# Side-chain replacements in a minibinder against FMG_0533

The target is UPF0102 protein FMG_0533, from Bacillota.

Target sequence: MKMEKNRGKFAEDYACEYLTEKGYEIIDRNYSERIGELDIVCTYENFLVIVEVKARVDDKFGAPSDFVTSGKQDRIRKTTEIYIDKHDLYDYQPRFDVIEIYLDNFKLNHYIDAF

Starting minibinder sequence: GLTAEERERAIAFAIVVRLAQASSPELRERIRRWGRLLAAVVDDPRANFEAFRDIDAEVTEALEPLATTERQKQALKVFKRQSGEFLRELRAEL

This is the structural model for those sequences.
Amino acid sequence: MKMEKNRGKFAEDYACEYLTEKGYEIIDRNYSERIGELDIVCTYENFLVIVEVKARVDDKFGAPSDFVTSGKQDRIRKTTEIYIDKHDLYDYQPRFDVIEIYLDNFKLNHYIDAF
Amino acid sequence: GLTAEERERAIAFAIVVRLAQASSPELRERIRRWGRLLAAVVDDPRANFEAFRDIDAEVTEALEPLATTERQKQALKVFKRQSGEFLRELRAEL
């Protein structure tokens, strides 16, 4: 469990700098509840943006895979409700994004409002 | 929010990646291998620790003379600390 938490740090670091350069304000990382986890929590305009980070390796035979399963989407949504309640963030509109980073060339795809 | 240390690490990693990709075809290939081995070592630390440690050393050593601005030098210093911490945590698992 501690090991899994550390394995995504480089990809999350890269995503955070990308979001900051695009004008997002990062307010939390790796927020955990019993029912789920949030990789990056940020604000942008009137949105509370939850970003799931997917680190991939691009090769000649690789194919795009599903970003986030429906079960994980539900856990992320429920965890976000808890986060909003605890931090009184009701004035923001939640938005759920995915950032996909290819570790071998560091190309980044940002899917806004992905689920 | 994000702590000052978390910001510094994120900025440092982005600078290091950009420096490596802008330098030479040889260094671009080394950072490509670094990224592939990072993914592999995350999946299976025991099988991939030595390979990742070796490519991490190759990349950081090759970047040292190429980091000419103070911002690049500081970024490389922060990055080396990050990867050193990561390697120590992996080794403790072995």

Every structure and change in binding described here is a computational prediction, not a laboratory observation.

Step 1. Per the model, binding after S83I moves sharply downward relative to the starting design. Binder S83, on helix 4, only grazes target F10, and with isoleucine there the binder cannot be placed reliably. A larger hydrophobic group might seem a good partner for an aromatic ring, but this spot may lack room for a branched side chain. The starting design remains the current lead.

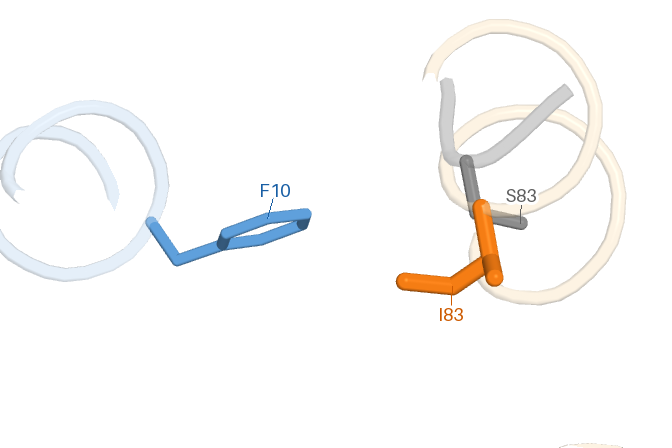
S83I beside target F10, with the old side chain in gray, the new one in orange and the target's residues in blue. Here and below, any dashes link polar atoms that lie close in one sampled model; the text follows the consensus of the predictions, so the two can differ.

Step 2. Predicted affinity with V17I is compromised. Binder V17, on helix 1, rests against target Y14 and F106, whereas the variant yields no trustworthy complex. Isoleucine keeps valine's hydrophobic, branched character and adds just one carbon, so the loss suggests a close fit against these rings. The valine stays.

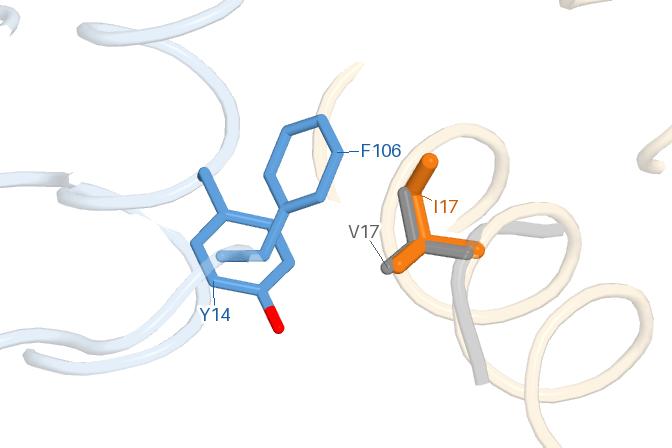
V17I with target Y14 and F106.

Step 3. In short, W34F pushes predicted binding downward. Binder W34, on helix 2, lies against target F10 and F106. The model settles on no dependable arrangement for the variant, but one reading is that phenylalanine, though still aromatic, is too small to span those target rings as tryptophan does. The current lead is unchanged.

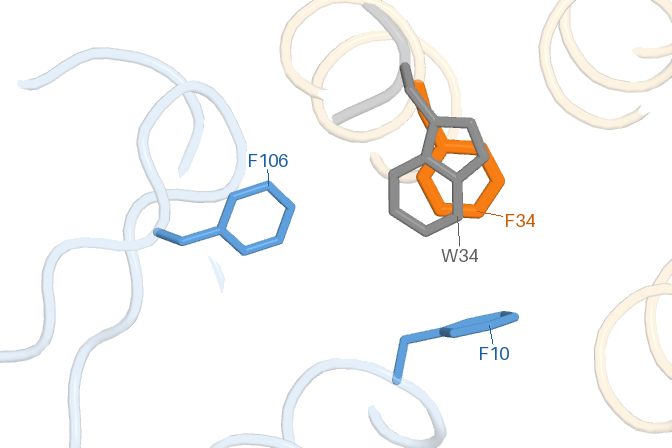
W34F with target F10 and F106.

Step 4. Given E6K, modelled binding drops steeply. Binder E6, on helix 1, makes only slight contact with target R29, and the lysine variant has no reliable bound structure. Charges act at a distance, so turning a negative group positive near an arginine may exchange attraction for repulsion even where there is little packing. The glutamate is retained.

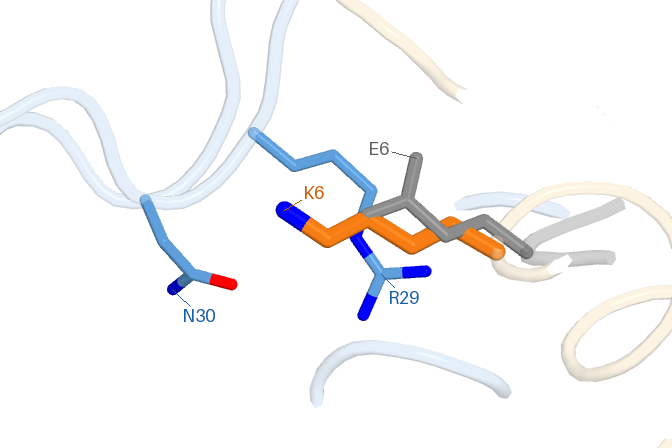
E6K near target R29 and N30.

Step 5. The model estimates that L90V leaves binding about the same. Binder L90, on helix 4, leans on target M3, and valine does so too. A flexible methionine can probably accommodate either hydrophobic partner. With no clear gain, the replacement is not carried forward.

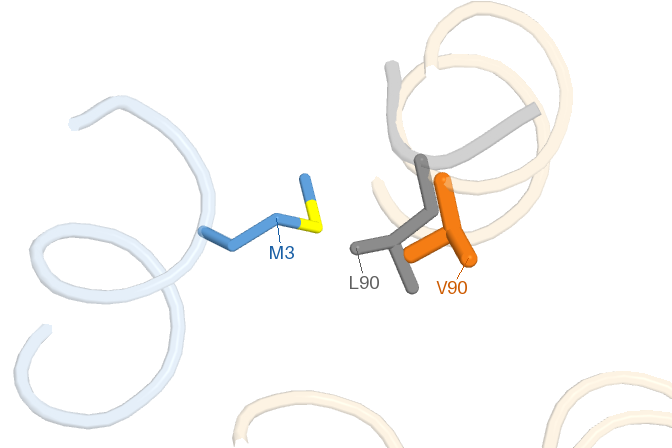
L90V beside target M3.

Step 6. The predicted effect of R32E on target engagement is an improvement over the current lead. Binder R32, on helix 2, lies against target D104 and forms a salt bridge with it. Glutamate gives up the bridge but touches both D104 and N105 of the target, while binder I31 gains contact with target F106. Charge alone would argue against putting an acid beside an aspartate, so a better fit along this loop, with the added hydrophobic contact, may outweigh the cost. R32E joins the current lead.

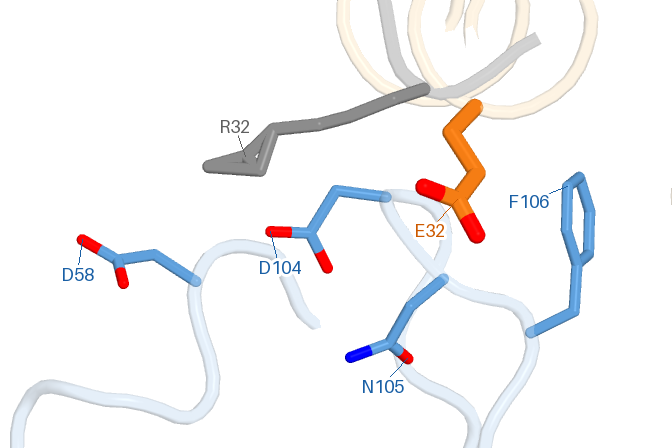
R32E with target D104, N105 and F106.

Step 7. With V17I, now made on top of R32E, computed binding moves downward relative to the current lead. This time the contacts can be read: isoleucine meets target Y14 and F106 just as valine does, but binder F13 loses its contact with F106. The extra carbon may disturb the neighboring aromatic packing, which agrees with the close fit inferred in step 2. Valine is kept again.

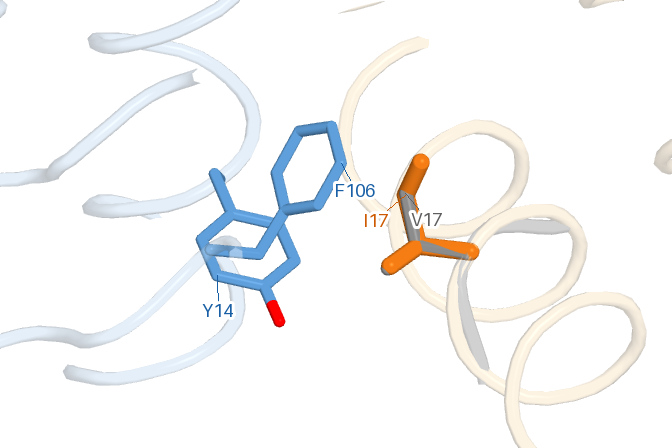
V17I in the binder carrying R32E, with target Y14 and F106.

Step 8. Predicted affinity with A10K is severely compromised. Binder A10, on helix 1, sits against target D13, and the model cannot place the lysine variant with any certainty. Lysine could in principle pair with that aspartate, but the helix may lie too close to the target to accept a long side chain. The alanine stays.

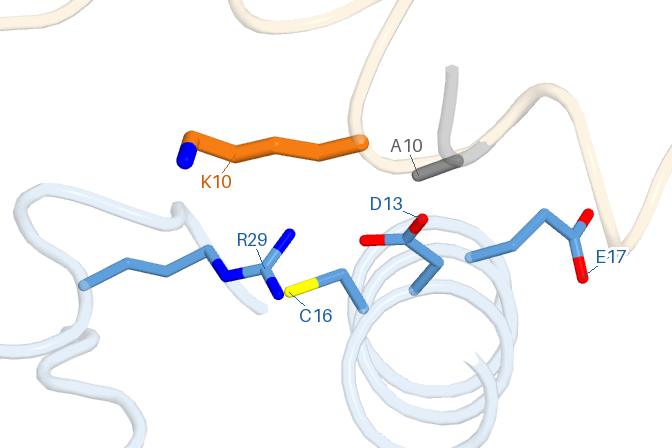
A10K with target D13, C16, E17 and R29.

Step 9. Put simply, L38F pushes modelled binding far downward. Binder L38, on helix 2, nestles against target F10, and no credible complex emerges with phenylalanine in its place. Aromatic rings often pack well together, but a broad, rigid ring may not fit the space that leucine fills. The replacement is dropped.

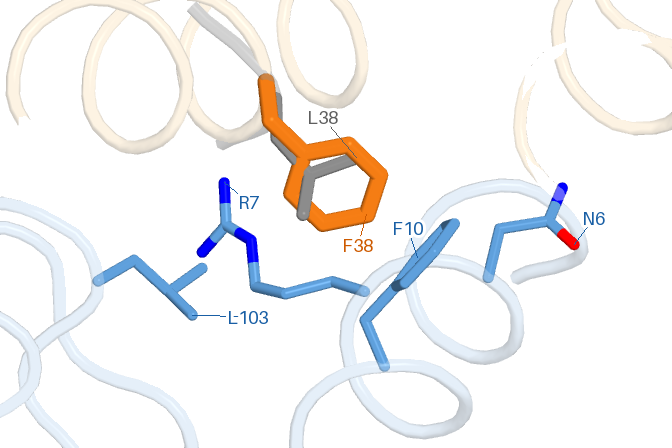
L38F with target N6, R7, F10 and L103.

Step 10. Given A10N, predicted binding falls sharply. Where the binder's alanine touches target D13, asparagine contacts target F10 and D13 and forms a hydrogen bond to the latter. However, the binder now sits differently on the target. The original arrangement may be unable to hold asparagine, and a new hydrogen bond need not repay such a shift. The current lead keeps A10.

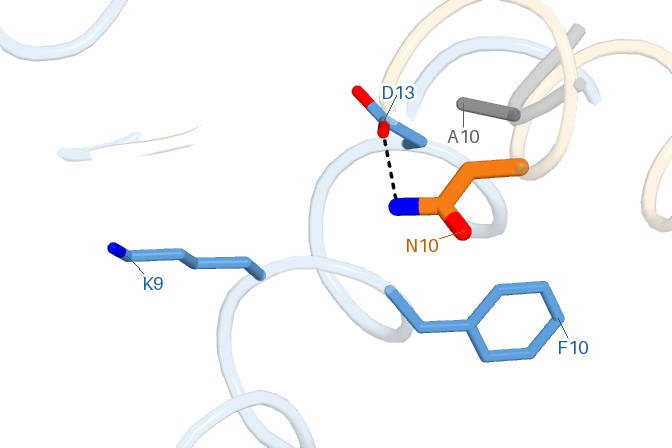
A10N with target K9, F10 and D13, the old binder laid onto the new pose.

Step 11. The model estimates that R18W greatly diminishes binding. Binder R18, on helix 1, forms a salt bridge with target E21, while the tryptophan variant has no well-defined placement. Losing the charge pair is a plausible cause, although the bulk of the new ring could also contribute. The arginine remains.

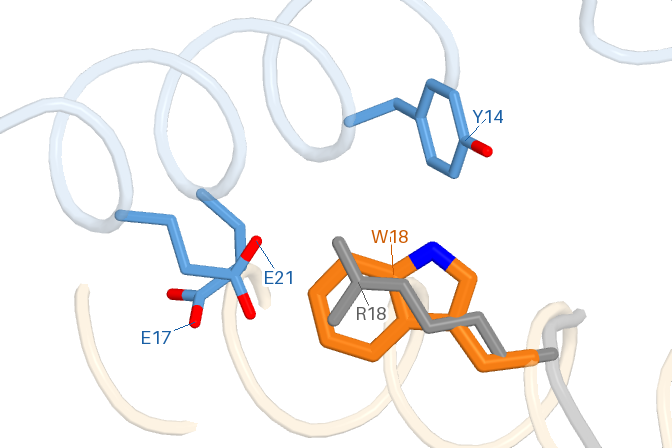
R18W with target Y14, E17 and E21.

Step 12. The computed effect of I11A is better target engagement than in the current lead. Binder I11, on helix 1, only brushes target E17, and the same is true of alanine. The contacts do not explain the gain. I11A is carried forward alongside R32E.

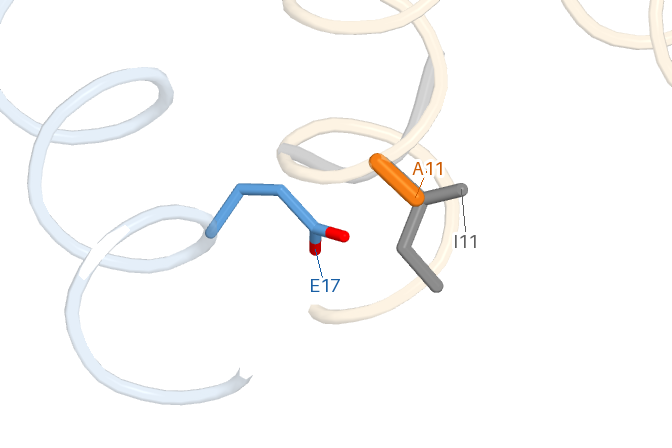
I11A near target E17.

Step 13. According to the model, binding after A39L moves downward. Binder A39, on helix 2, touches target V57 in the current lead. Leucine keeps that contact and also reaches target R7 and L103. Touching more of the target is not always fitting it better, and the added bulk may crowd this region. The replacement is set aside.

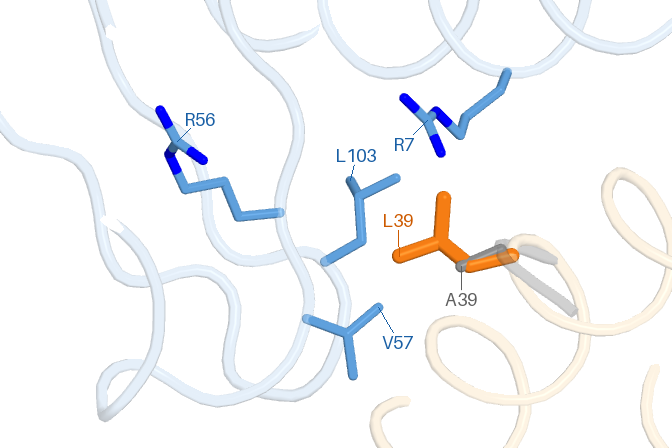
A39L with target R7, V57 and L103.

Step 14. Predicted affinity with L2Y is improved. Binder L2, in the N-terminal loop, rests on target I26 and R29, and tyrosine extends this patch to target C16 and I27. Elsewhere, binder W34 gains contact with target F106 and binder Q82 with target F10, while binder A14 parts from target Y14 and binder P45 from target M3. A loop probably has the freedom to lay a broad ring across this largely nonpolar patch, though the distant changes may matter too. L2Y joins I11A and R32E in the current lead.

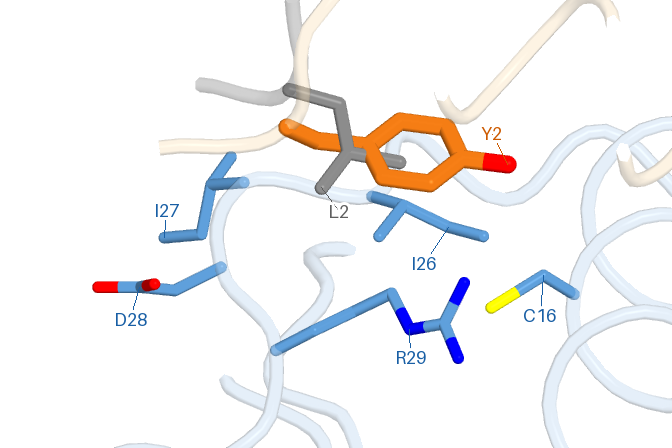
L2Y with target C16, I26, I27 and R29.

Step 15. In essence, A10Y pushes predicted binding downward. Tyrosine keeps alanine's contact with target D13 and adds target C16 and E17. Binder Y2 trades target C16 for D28, and binder A14 and A39 pick up target Y14 and V57, respectively. Meanwhile, binder W34 and Q82 lose the contacts gained in step 14.
Lysine, asparagine and tyrosine all fare worse than alanine, which suggests that this position suits a small side chain. Size cannot be the whole story, since tyrosine, tried in a later lead, has the mildest penalty. The alanine is kept.

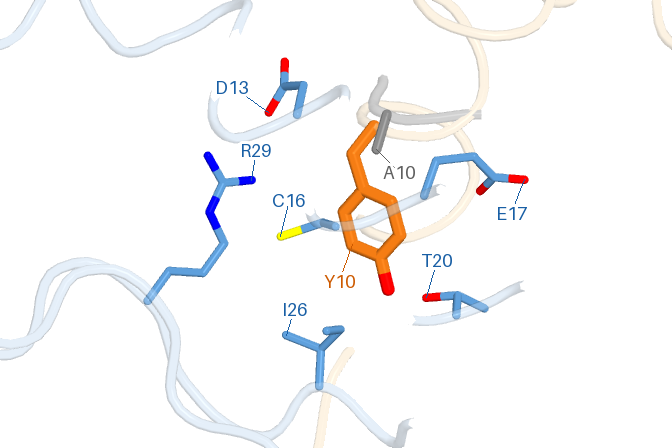
A10Y with target D13, C16 and E17.

Step 16. Given R9D, modelled binding drops. Binder R9, on helix 1, lies near the like charges of target K9 and R29. Aspartate forms a salt bridge with target K9, binder D43 gains another with target R7, and binder A14 meets target Y14. However, binder Y2 loses target C16, binder W34 loses target F106, and binder Q21 loses its hydrogen bond to the backbone of target N105. Better charge pairing seems to come at the expense of fit elsewhere, and the current lead stands.

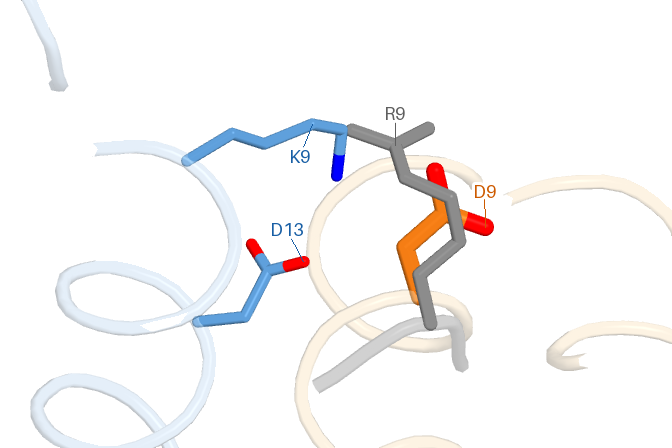
R9D with target K9 and D13.

The best design overall is L2Y+I11A+R32E. It is predicted to bind far better than the starting design, and its interface is modelled with confidence.

Final sequence: GYTAEERERAAAFAIVVRLAQASSPELRERIERWGRLLAAVVDDPRANFEAFRDIDAEVTEALEPLATTERQKQALKVFKRQSGEFLRELRAEL

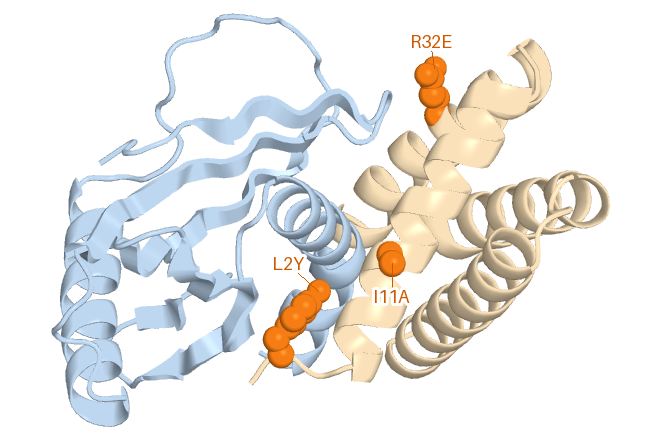
The whole final complex, with the target in pale blue, the binder in pale orange and the side chains of L2Y+I11A+R32E as orange spheres.

The predictions favor a binder that covers the target's aromatic patch of F10, Y14 and F106 with closely fitted hydrophobic side chains. Binder F13, V17, I31, W34, L38, F79 and F86 supply that surface, with valine preferred to isoleucine at 17, and tryptophan at 34 and leucine at 38 each preferred to phenylalanine. At the edges, tyrosine at binder position 2 suits the patch around target C16 and I26, while position 90 accepts leucine or valine.

Around this core, the favored design pairs binder R18 with target E21, and makes hydrogen bonds from binder Q21, Q82 and E89 to the target's N105 backbone, D13 and N6, respectively. Within the binder, the predictions prefer glutamate at 6 and 32 and alanine at 10, 11 and 39 to the alternatives tried. They argue against added bulk at 10, 39 or 83, lysine at 6 and tryptophan at 18. They also warn against choosing by charge alone: at binder positions 9 and 32, the residue that makes a salt bridge is the less favored one, apparently because the surrounding fit matters more.